The target is a C-type lysozyme inhibitor domain-containing protein from Enterobacterales.

Target sequence: MKKAIIATLAGFTLAGCSQFSHQTESPTEELHYQCGTLPLTITLDKPAQQVSMVLDGEQLKLKQIESASGTQYSDGHYTFWSKGNQAFVQRGENVIIDDCVQK

Starting nanobody, numbered sequentially along the chain: QVQLAETGGGLVQPGGARTLSCAASESIINFPVMGWYRQAPGKPRELVAEIIGKRKKNYGDSLKGRFTISRDNAANTVNLQMNNLAPEDTALYYCNAIRIVGIDSYDYWGQGTQVTVSS

Structure prediction before any mutation:
Amino acid sequence: MKKAIIATLAGFTLAGCSQFSHQTESPTEELHYQCGTLPLTITLDKPAQQVSMVLDGEQLKLKQIESASGTQYSDGHYTFWSKGNQAFVQRGENVIIDDCVQK
Amino acid sequence: QVQLAETGGGLVQPGGARTLSCAASESIINFPVMGWYRQAPGKPRELVAEIIGKRKKNYGDSLKGRFTISRDNAANTVNLQMNNLAPEDTALYYCNAIRIVGIDSYDYWGQGTQVTVSS
Repeated sequence: MKKAIIATLAGFTLAGCSQFSHQTESPTEELHYQCGTLPLTITLDKPAQQVSMVLDGEQLKLKQIESASGTQYSDGHYTFWSKGNQAFVQRGENVIIDDCVQK
Repeated sequence: QVQLAETGGGLVQPGGARTLSCAASESIINFPVMGWYRQAPGKPRELVAEIIGKRKKNYGDSLKGRFTISRDNAANTVNLQMNNLAPEDTALYYCNAIRIVGIDSYDYWGQGTQVTVSS
């Protein structure tokens, strides 16, 4: 048995890190919006029925809820609402980020 | 008790124009989504036009270019300008408004206004 093959197998184990990279791929998806001059990045977790974003220095996690139109995510204070490639963000009843179009 | 009242319907000749107006019983600033739908006899209700937020507009398929939706915050109305009307545009036209409060979503409809295009 050739000793060089065993040493190459150790290097082949390092190449296995690329296969490990496949398994670290999250079920989350990044959605990128342009809201006038403001870029907004949303992390969508479909299995969790949740979106997250950073707003005013805080990480927000918003759960999907039933909506009469479009798709609505909220934590009771902030709401992310979308339909097609369009969206807005509310704080309470006020739209605070408007005219969002997915890039 | 939000109330929506549609006006501007009636009989119109083919190729004609109409402006529908929807008045709300409270400030339309409270409705981040407002729009117009229509229903012809024996057909499902369909989207005509909607405004999302301040300026983003969506139109039903094949209606873009003939119909224009606008908000008038000073008059507290949402208006639908309809041009080049045809008999297939004959329907009951409804105003719709959506209010969003955190985890709640409220859906309001007017009673509708009839637009009839003579054949």

All structures and binding outcomes here are computed predictions, not measurements.

The first variant makes the replacement I100D in the binder's CDR3, where Ile100 rests against target Thr79, Trp81, Phe88 and Gln90 and hydrogen-bonds to Gln90 through its backbone. With I100D in place, the binder is predicted to fall far below the running best, which is the starting design. No reliable bound structure emerges, probably because burying a charge against aromatic rings is costly.

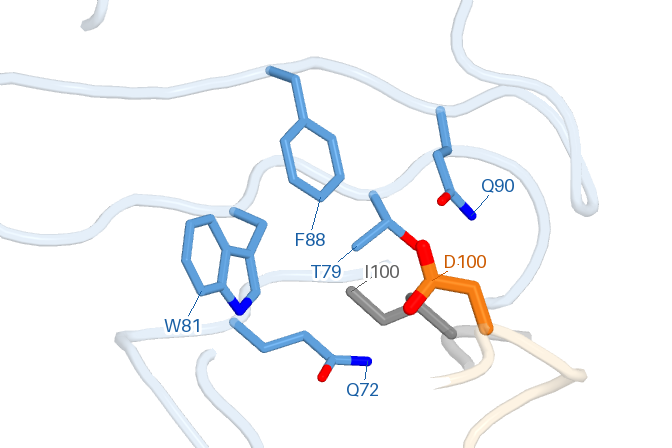
I100D laid onto the earlier pose, with the old side chain gray, the new one orange, and target Thr79, Trp81, Phe88 and Gln90 blue. Dashes in these pictures mark polar contacts in a single prediction; the text counts only contacts that most of the models share.

I98T changes a CDR3 isoleucine that lies against target Ser69. With it, the modelled binder underperforms the running best by a wide margin. Its placement becomes uncertain; the smaller, more polar threonine may give too little support against this target loop.

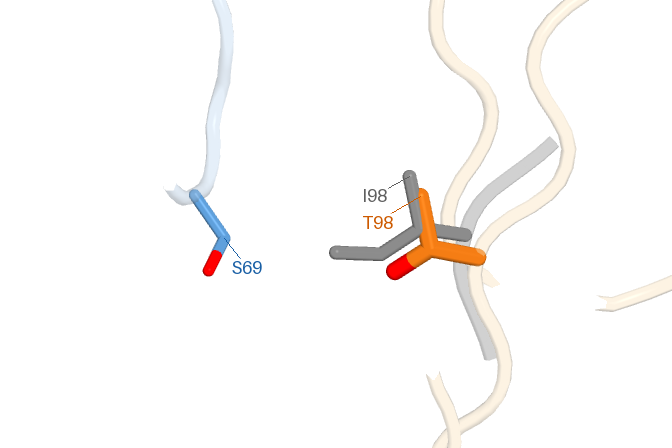
I98T beside target Ser69.

I100V removes one carbon from the binder side chain that meets target Thr79, Trp81, Phe88 and Gln90. The prediction is that I100V greatly weakens binding. There is no dependable pose, which suggests that this design needs isoleucine's reach as well as its hydrophobicity.

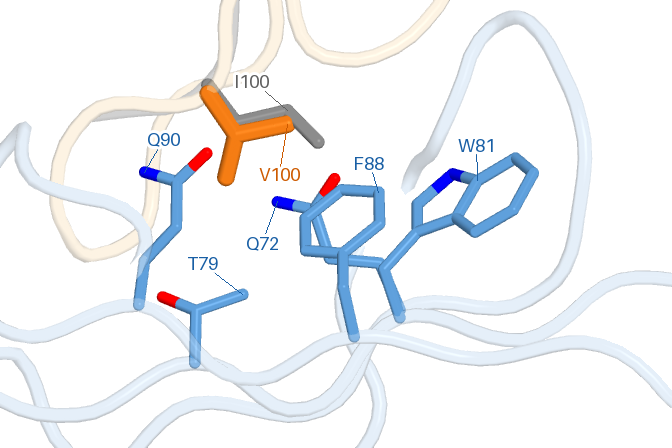
I100V among target Thr79, Trp81, Phe88 and Gln90.

In CDR1, P32V replaces a proline that sits against target Phe88. Here, predicted binding gets worse. Val32 still meets Phe88, and binder Lys54 gains contact with target Val95, but binder Val33 leaves Phe88, and contacts with target Lys83 and Gln72 thin out. Proline's rigid ring may help position its neighbours.

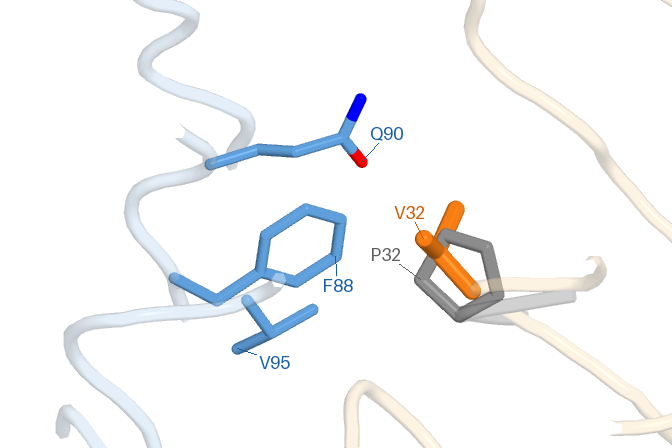
P32V near target Phe88, Gln90 and Val95.

P32I puts a larger branched side chain in place of the same proline on target Phe88. With P32I in place, the binder appears in the model to trail the running best badly. It has no well-defined placement, perhaps because extra bulk compounds the loss of the ring.

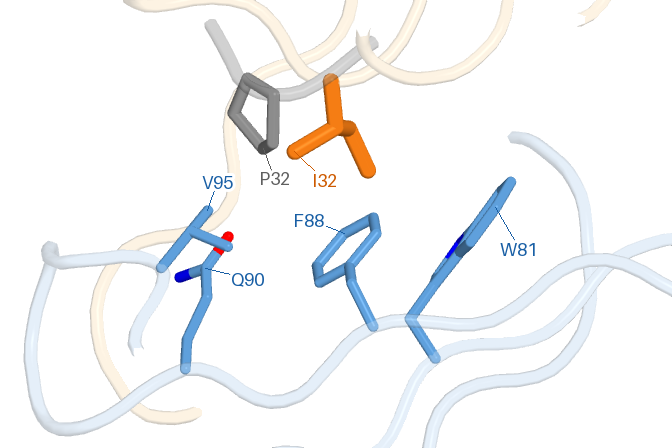
P32I near target Trp81, Phe88, Gln90 and Val95.

K56R alters a CDR2 lysine that lies along target Gln86, Asp99 and Val101. With this replacement, the binder is predicted to outperform the running best, and K56R is carried forward. Arg56 stays against target Asp99 and Val101 and adds a salt bridge to Asp99. The charge is unchanged, so the gain likely comes from the reach and geometry of the guanidinium group.

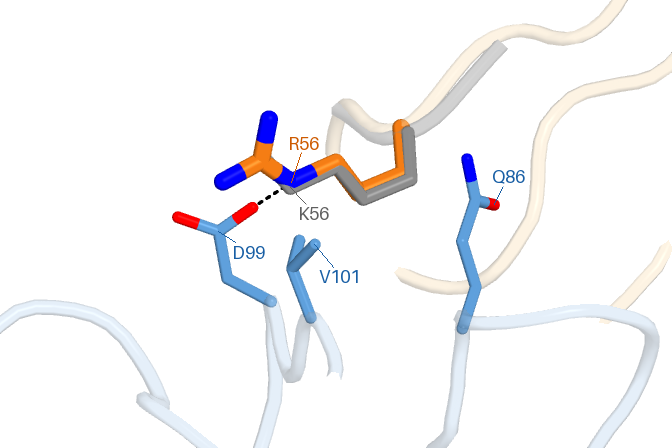
K56R with target Gln86, Asp99 and Val101.

K54F replaces a CDR2 lysine whose backbone hydrogen-bonds to target Asp98. The expectation from the model is that K54F strengthens binding, so it joins K56R in the running best. Phe54 keeps the backbone bond and lays its ring on target Val95, a nonpolar surface that plausibly suits it better than lysine.

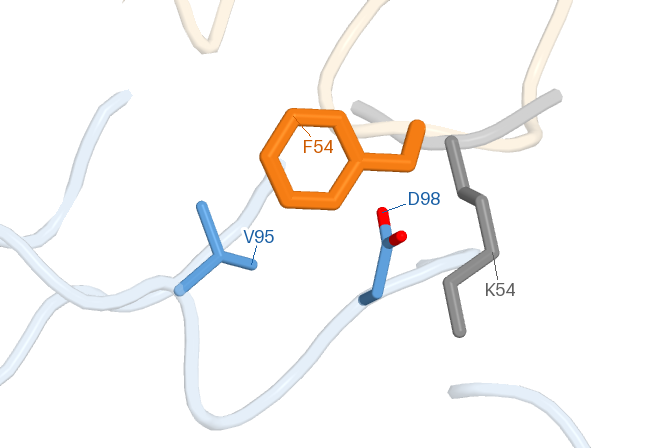
K54F with target Val95 and Asp98.

I100V is now made alongside Phe54 and Arg56, with binder Ile100 still touching target Thr79, Trp81, Phe88 and Gln90. This time, predicted binding stays about where it was, and isoleucine is retained. Valine holds on to Thr79 and Gln90 but falls short of the aromatic rings. The improved CDR2 may compensate for a shortening that the starting design could not tolerate.

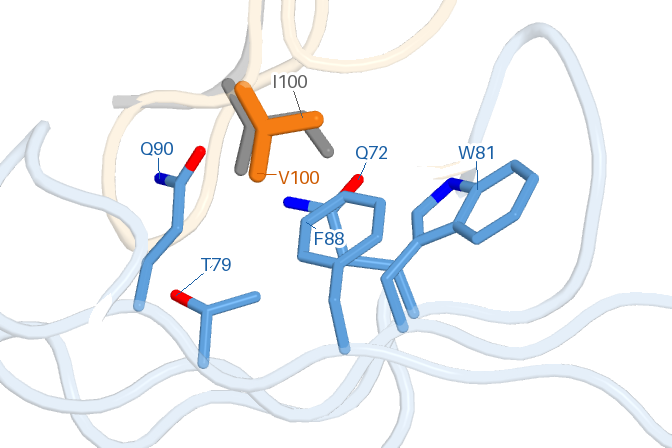
I100V facing target Thr79, Trp81, Phe88 and Gln90.

The next variant combines G53M, F54K and D107I. Binder Gly53 only grazes target Phe88 and Asp98, Phe54 engages target Val95 and Asp98, and Asp107 rests on target Ala68. With these in place, the binder appears in the prediction to underperform the running best. Met53 reaches Val95 and Asp98 and Ile107 keeps Ala68, but Lys54 has no stable partner and binder Val33 leaves Phe88. Undoing K54F probably contributes, though the effects are not separated here.

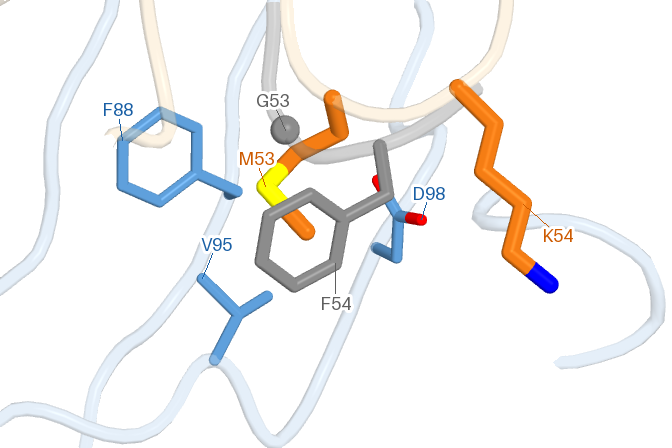
G53M and F54K with target Phe88, Val95 and Asp98.

F54Y adds a hydroxyl to the binder residue that covers target Val95 and bonds through its backbone to Asp98. With F54Y, the modelled binder roughly matches the running best, and Phe54 stays. Tyrosine preserves those interactions and hydrogen-bonds to the Val95 backbone. Losses elsewhere, including the bonds from binder Gly102 to target Gln72 and Thr79, may offset that gain.

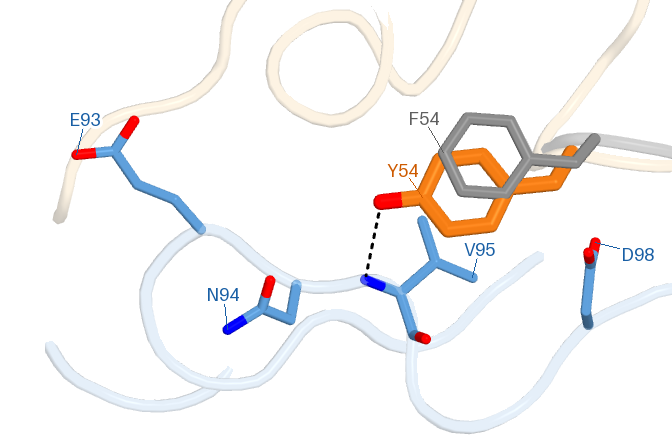
F54Y beside target Glu93, Asn94, Val95 and Asp98.

G53Q gives a side chain to the CDR2 glycine that skims target Phe88 and Asp98. The prediction is that G53Q sharply weakens binding. Gln53 settles against target Val95 and Asp98, while binder Phe54 loses its hold on them and binder Arg55 leaves target Asp99. The new side chain seems to displace more useful neighbours.

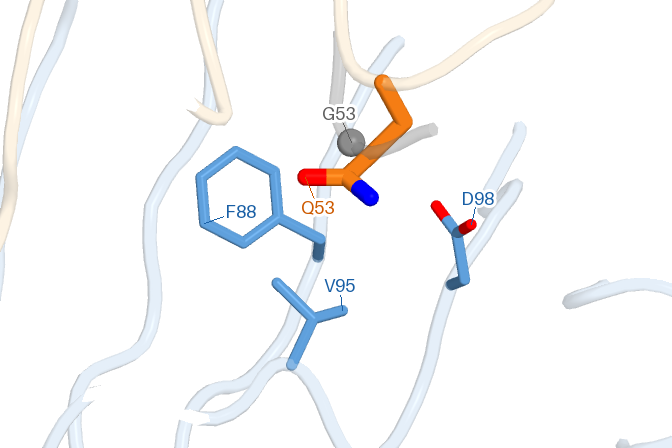
G53Q with target Phe88, Val95 and Asp98.

R99I replaces the CDR3 arginine that forms a salt bridge with target Glu93. When it comes to R99I, computed binding gets worse. Ile99 makes no lasting contact with the target, and the missing charge pair is the likely cause.

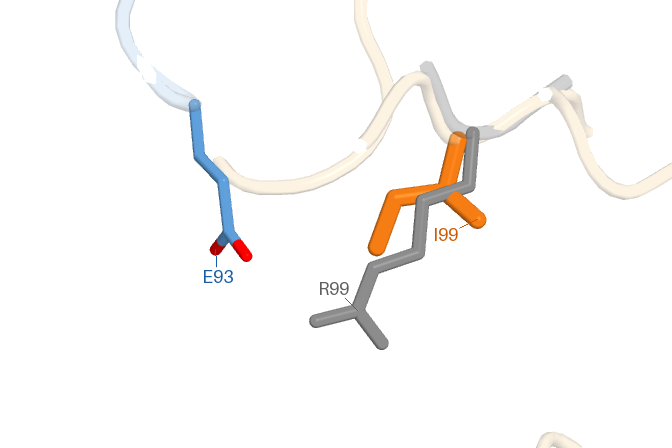
R99I opposite target Glu93.

G53K puts a long, positive side chain where binder Gly53 lightly brushes target Phe88 and Asp98. With G53K in place, the binder appears in the model to fall far short of the running best. No trustworthy pose is found. Crowding presumably outweighs any attraction to Asp98, in keeping with the methionine and glutamine variants.

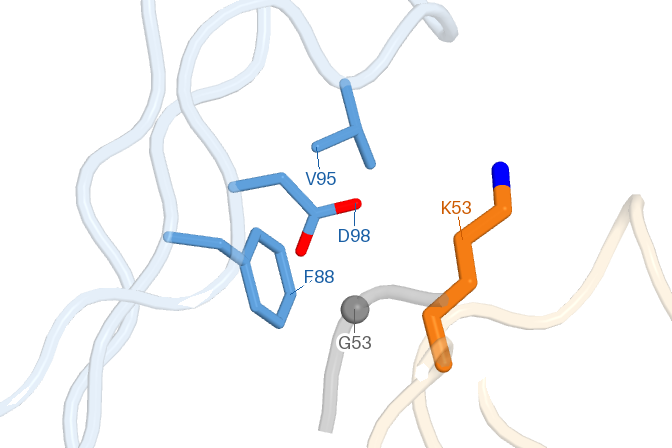
G53K near target Phe88, Val95 and Asp98.

V101Y enlarges the binder's Val101, which leans on target Glu93. With it, the binder is predicted to be about level with the running best, and the replacement is not kept. Tyr101 extends to target Gly92 as well, but covering more of this loop with a ring seems to add little.

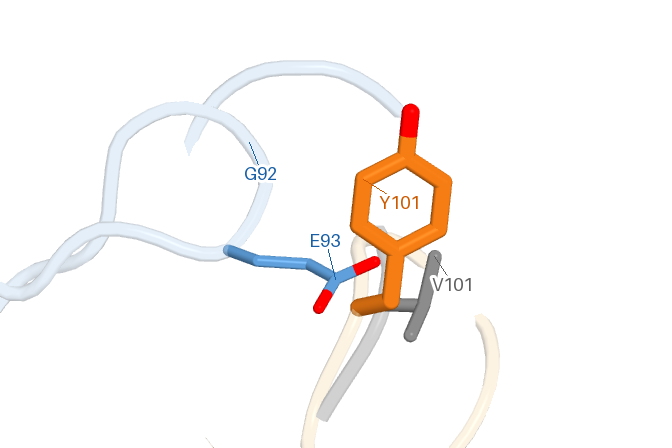
V101Y beside target Gly92 and Glu93.

I52Y, V101I and S105T come together. Binder Ile52 nestles among target Trp81, Lys83, Gln86 and Phe88, binder Val101 meets target Glu93, and binder Ser105 only skirts target Glu66, Ser67, Ala68 and Gln72. The combination is expected to weaken binding greatly. The complex cannot be placed reliably. Tyrosine may be too large for the site of Ile52, but no variant tests it alone.

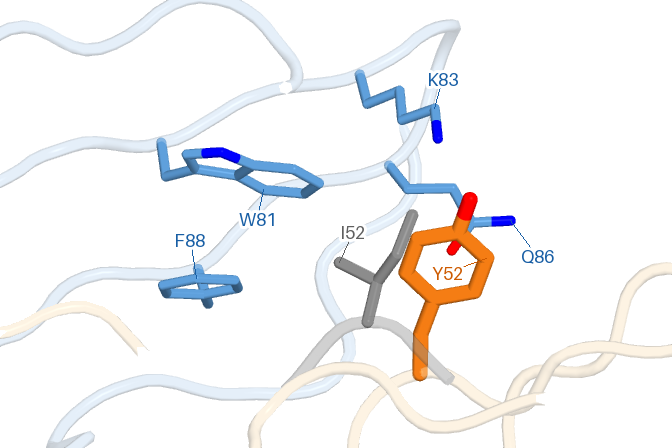
I52Y among target Trp81, Lys83, Gln86 and Phe88.

R56K restores lysine where binder Arg56 contacts target Gln86, Asp99 and Val101 and pairs with the Asp99 charge. With this reversal, modelled binding gets worse. Lysine still touches target Asp99 and Val101 but loses Gln86 and the salt bridge, supporting the idea that positive charge alone is not enough here.

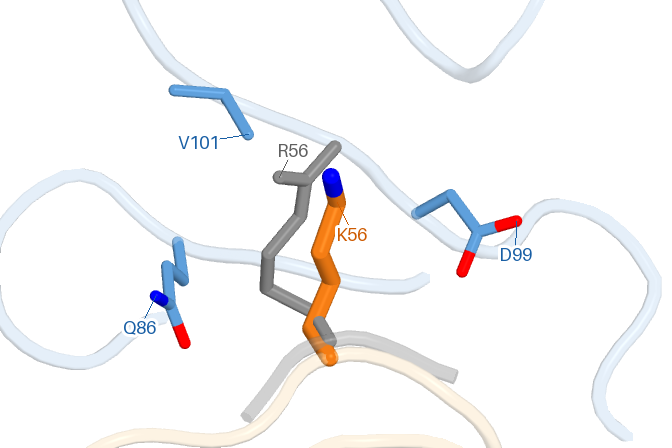
R56K with target Gln86, Asp99 and Val101.

Another variant combines N58Y, I100S and G102S. Binder Asn58 is in marginal contact with target Gln86, Ile100 covers the patch around target Trp81 and Phe88, and the Gly102 backbone bonds to target Gln72, Ser74 and Thr79. With these in place, the predicted binder appears far weaker than the running best. It has no credible pose. A small polar serine on the aromatic patch is a plausible cause, although the other replacements may contribute.

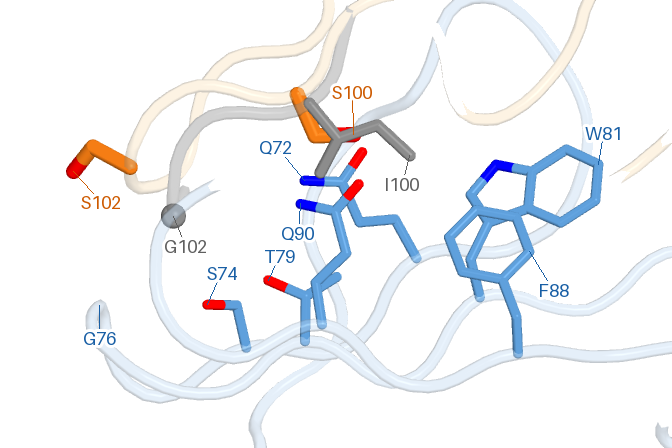
I100S and G102S laid onto the earlier pose, with target Gln72, Ser74, Thr79, Trp81 and Phe88.

V101T, G102P and D104N all change CDR3. Binder Val101 touches target Glu93, the Gly102 backbone bonds to target Gln72, Ser74 and Thr79, and the Asp104 backbone bonds to Gln72. With these replacements, the binder is predicted to outperform the running best, and all three are kept.

Thr101 stays on Glu93 and now supplies a backbone bond to Gln72, while Asn104 is barely engaged. Pro102 keeps the Ser74 bond and fits against target Gly76, His77 and Gly92. Binder Ser105 gains hydrogen bonds to target Ser67 and the Ala68 backbone, though some packing on target Ile65, Thr79 and Lys83 is lost. Proline may stiffen the loop while filling space, but the credit belongs to the group.

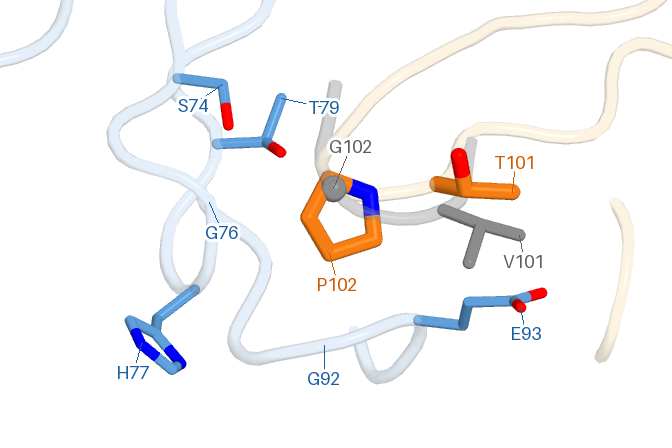
G102P and V101T with target Ser74, Gly76, His77, Gly92 and Glu93.

The best design overall carries K54F, K56R, V101T, G102P and D104N. Its interface is modelled with confidence, and it is predicted to bind far better than the start.

Final sequence: QVQLAETGGGLVQPGGARTLSCAASESIINFPVMGWYRQAPGKPRELVAEIIGFRRKNYGDSLKGRFTISRDNAANTVNLQMNNLAPEDTALYYCNAIRITPINSYDYWGQGTQVTVSS

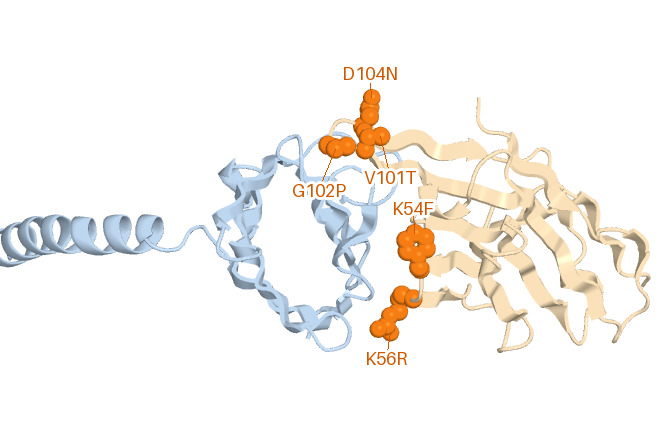
The whole final complex, with the target pale blue, the binder pale orange and the side chains that differ from the start as orange spheres.

The predictions favor a binder that covers target Trp81 and Phe88 with closely fitted nonpolar side chains: Pro32, Val33, Ile52 and Ile100, with valine at 100 tolerated only once CDR2 is improved. Around this core they favor an aromatic ring at binder position 54 for target Val95, and arginines at 56 and 99 for target Asp99 and Glu93 respectively. In CDR3 they prefer Thr101, Pro102 and Asn104 as a set, with backbone hydrogen bonds to target Gln72 and Ser74. In the binder, they disfavor long side chains at 53, branched replacements for Pro32, threonine at 98, and charged or, less certainly, small polar residues at 100.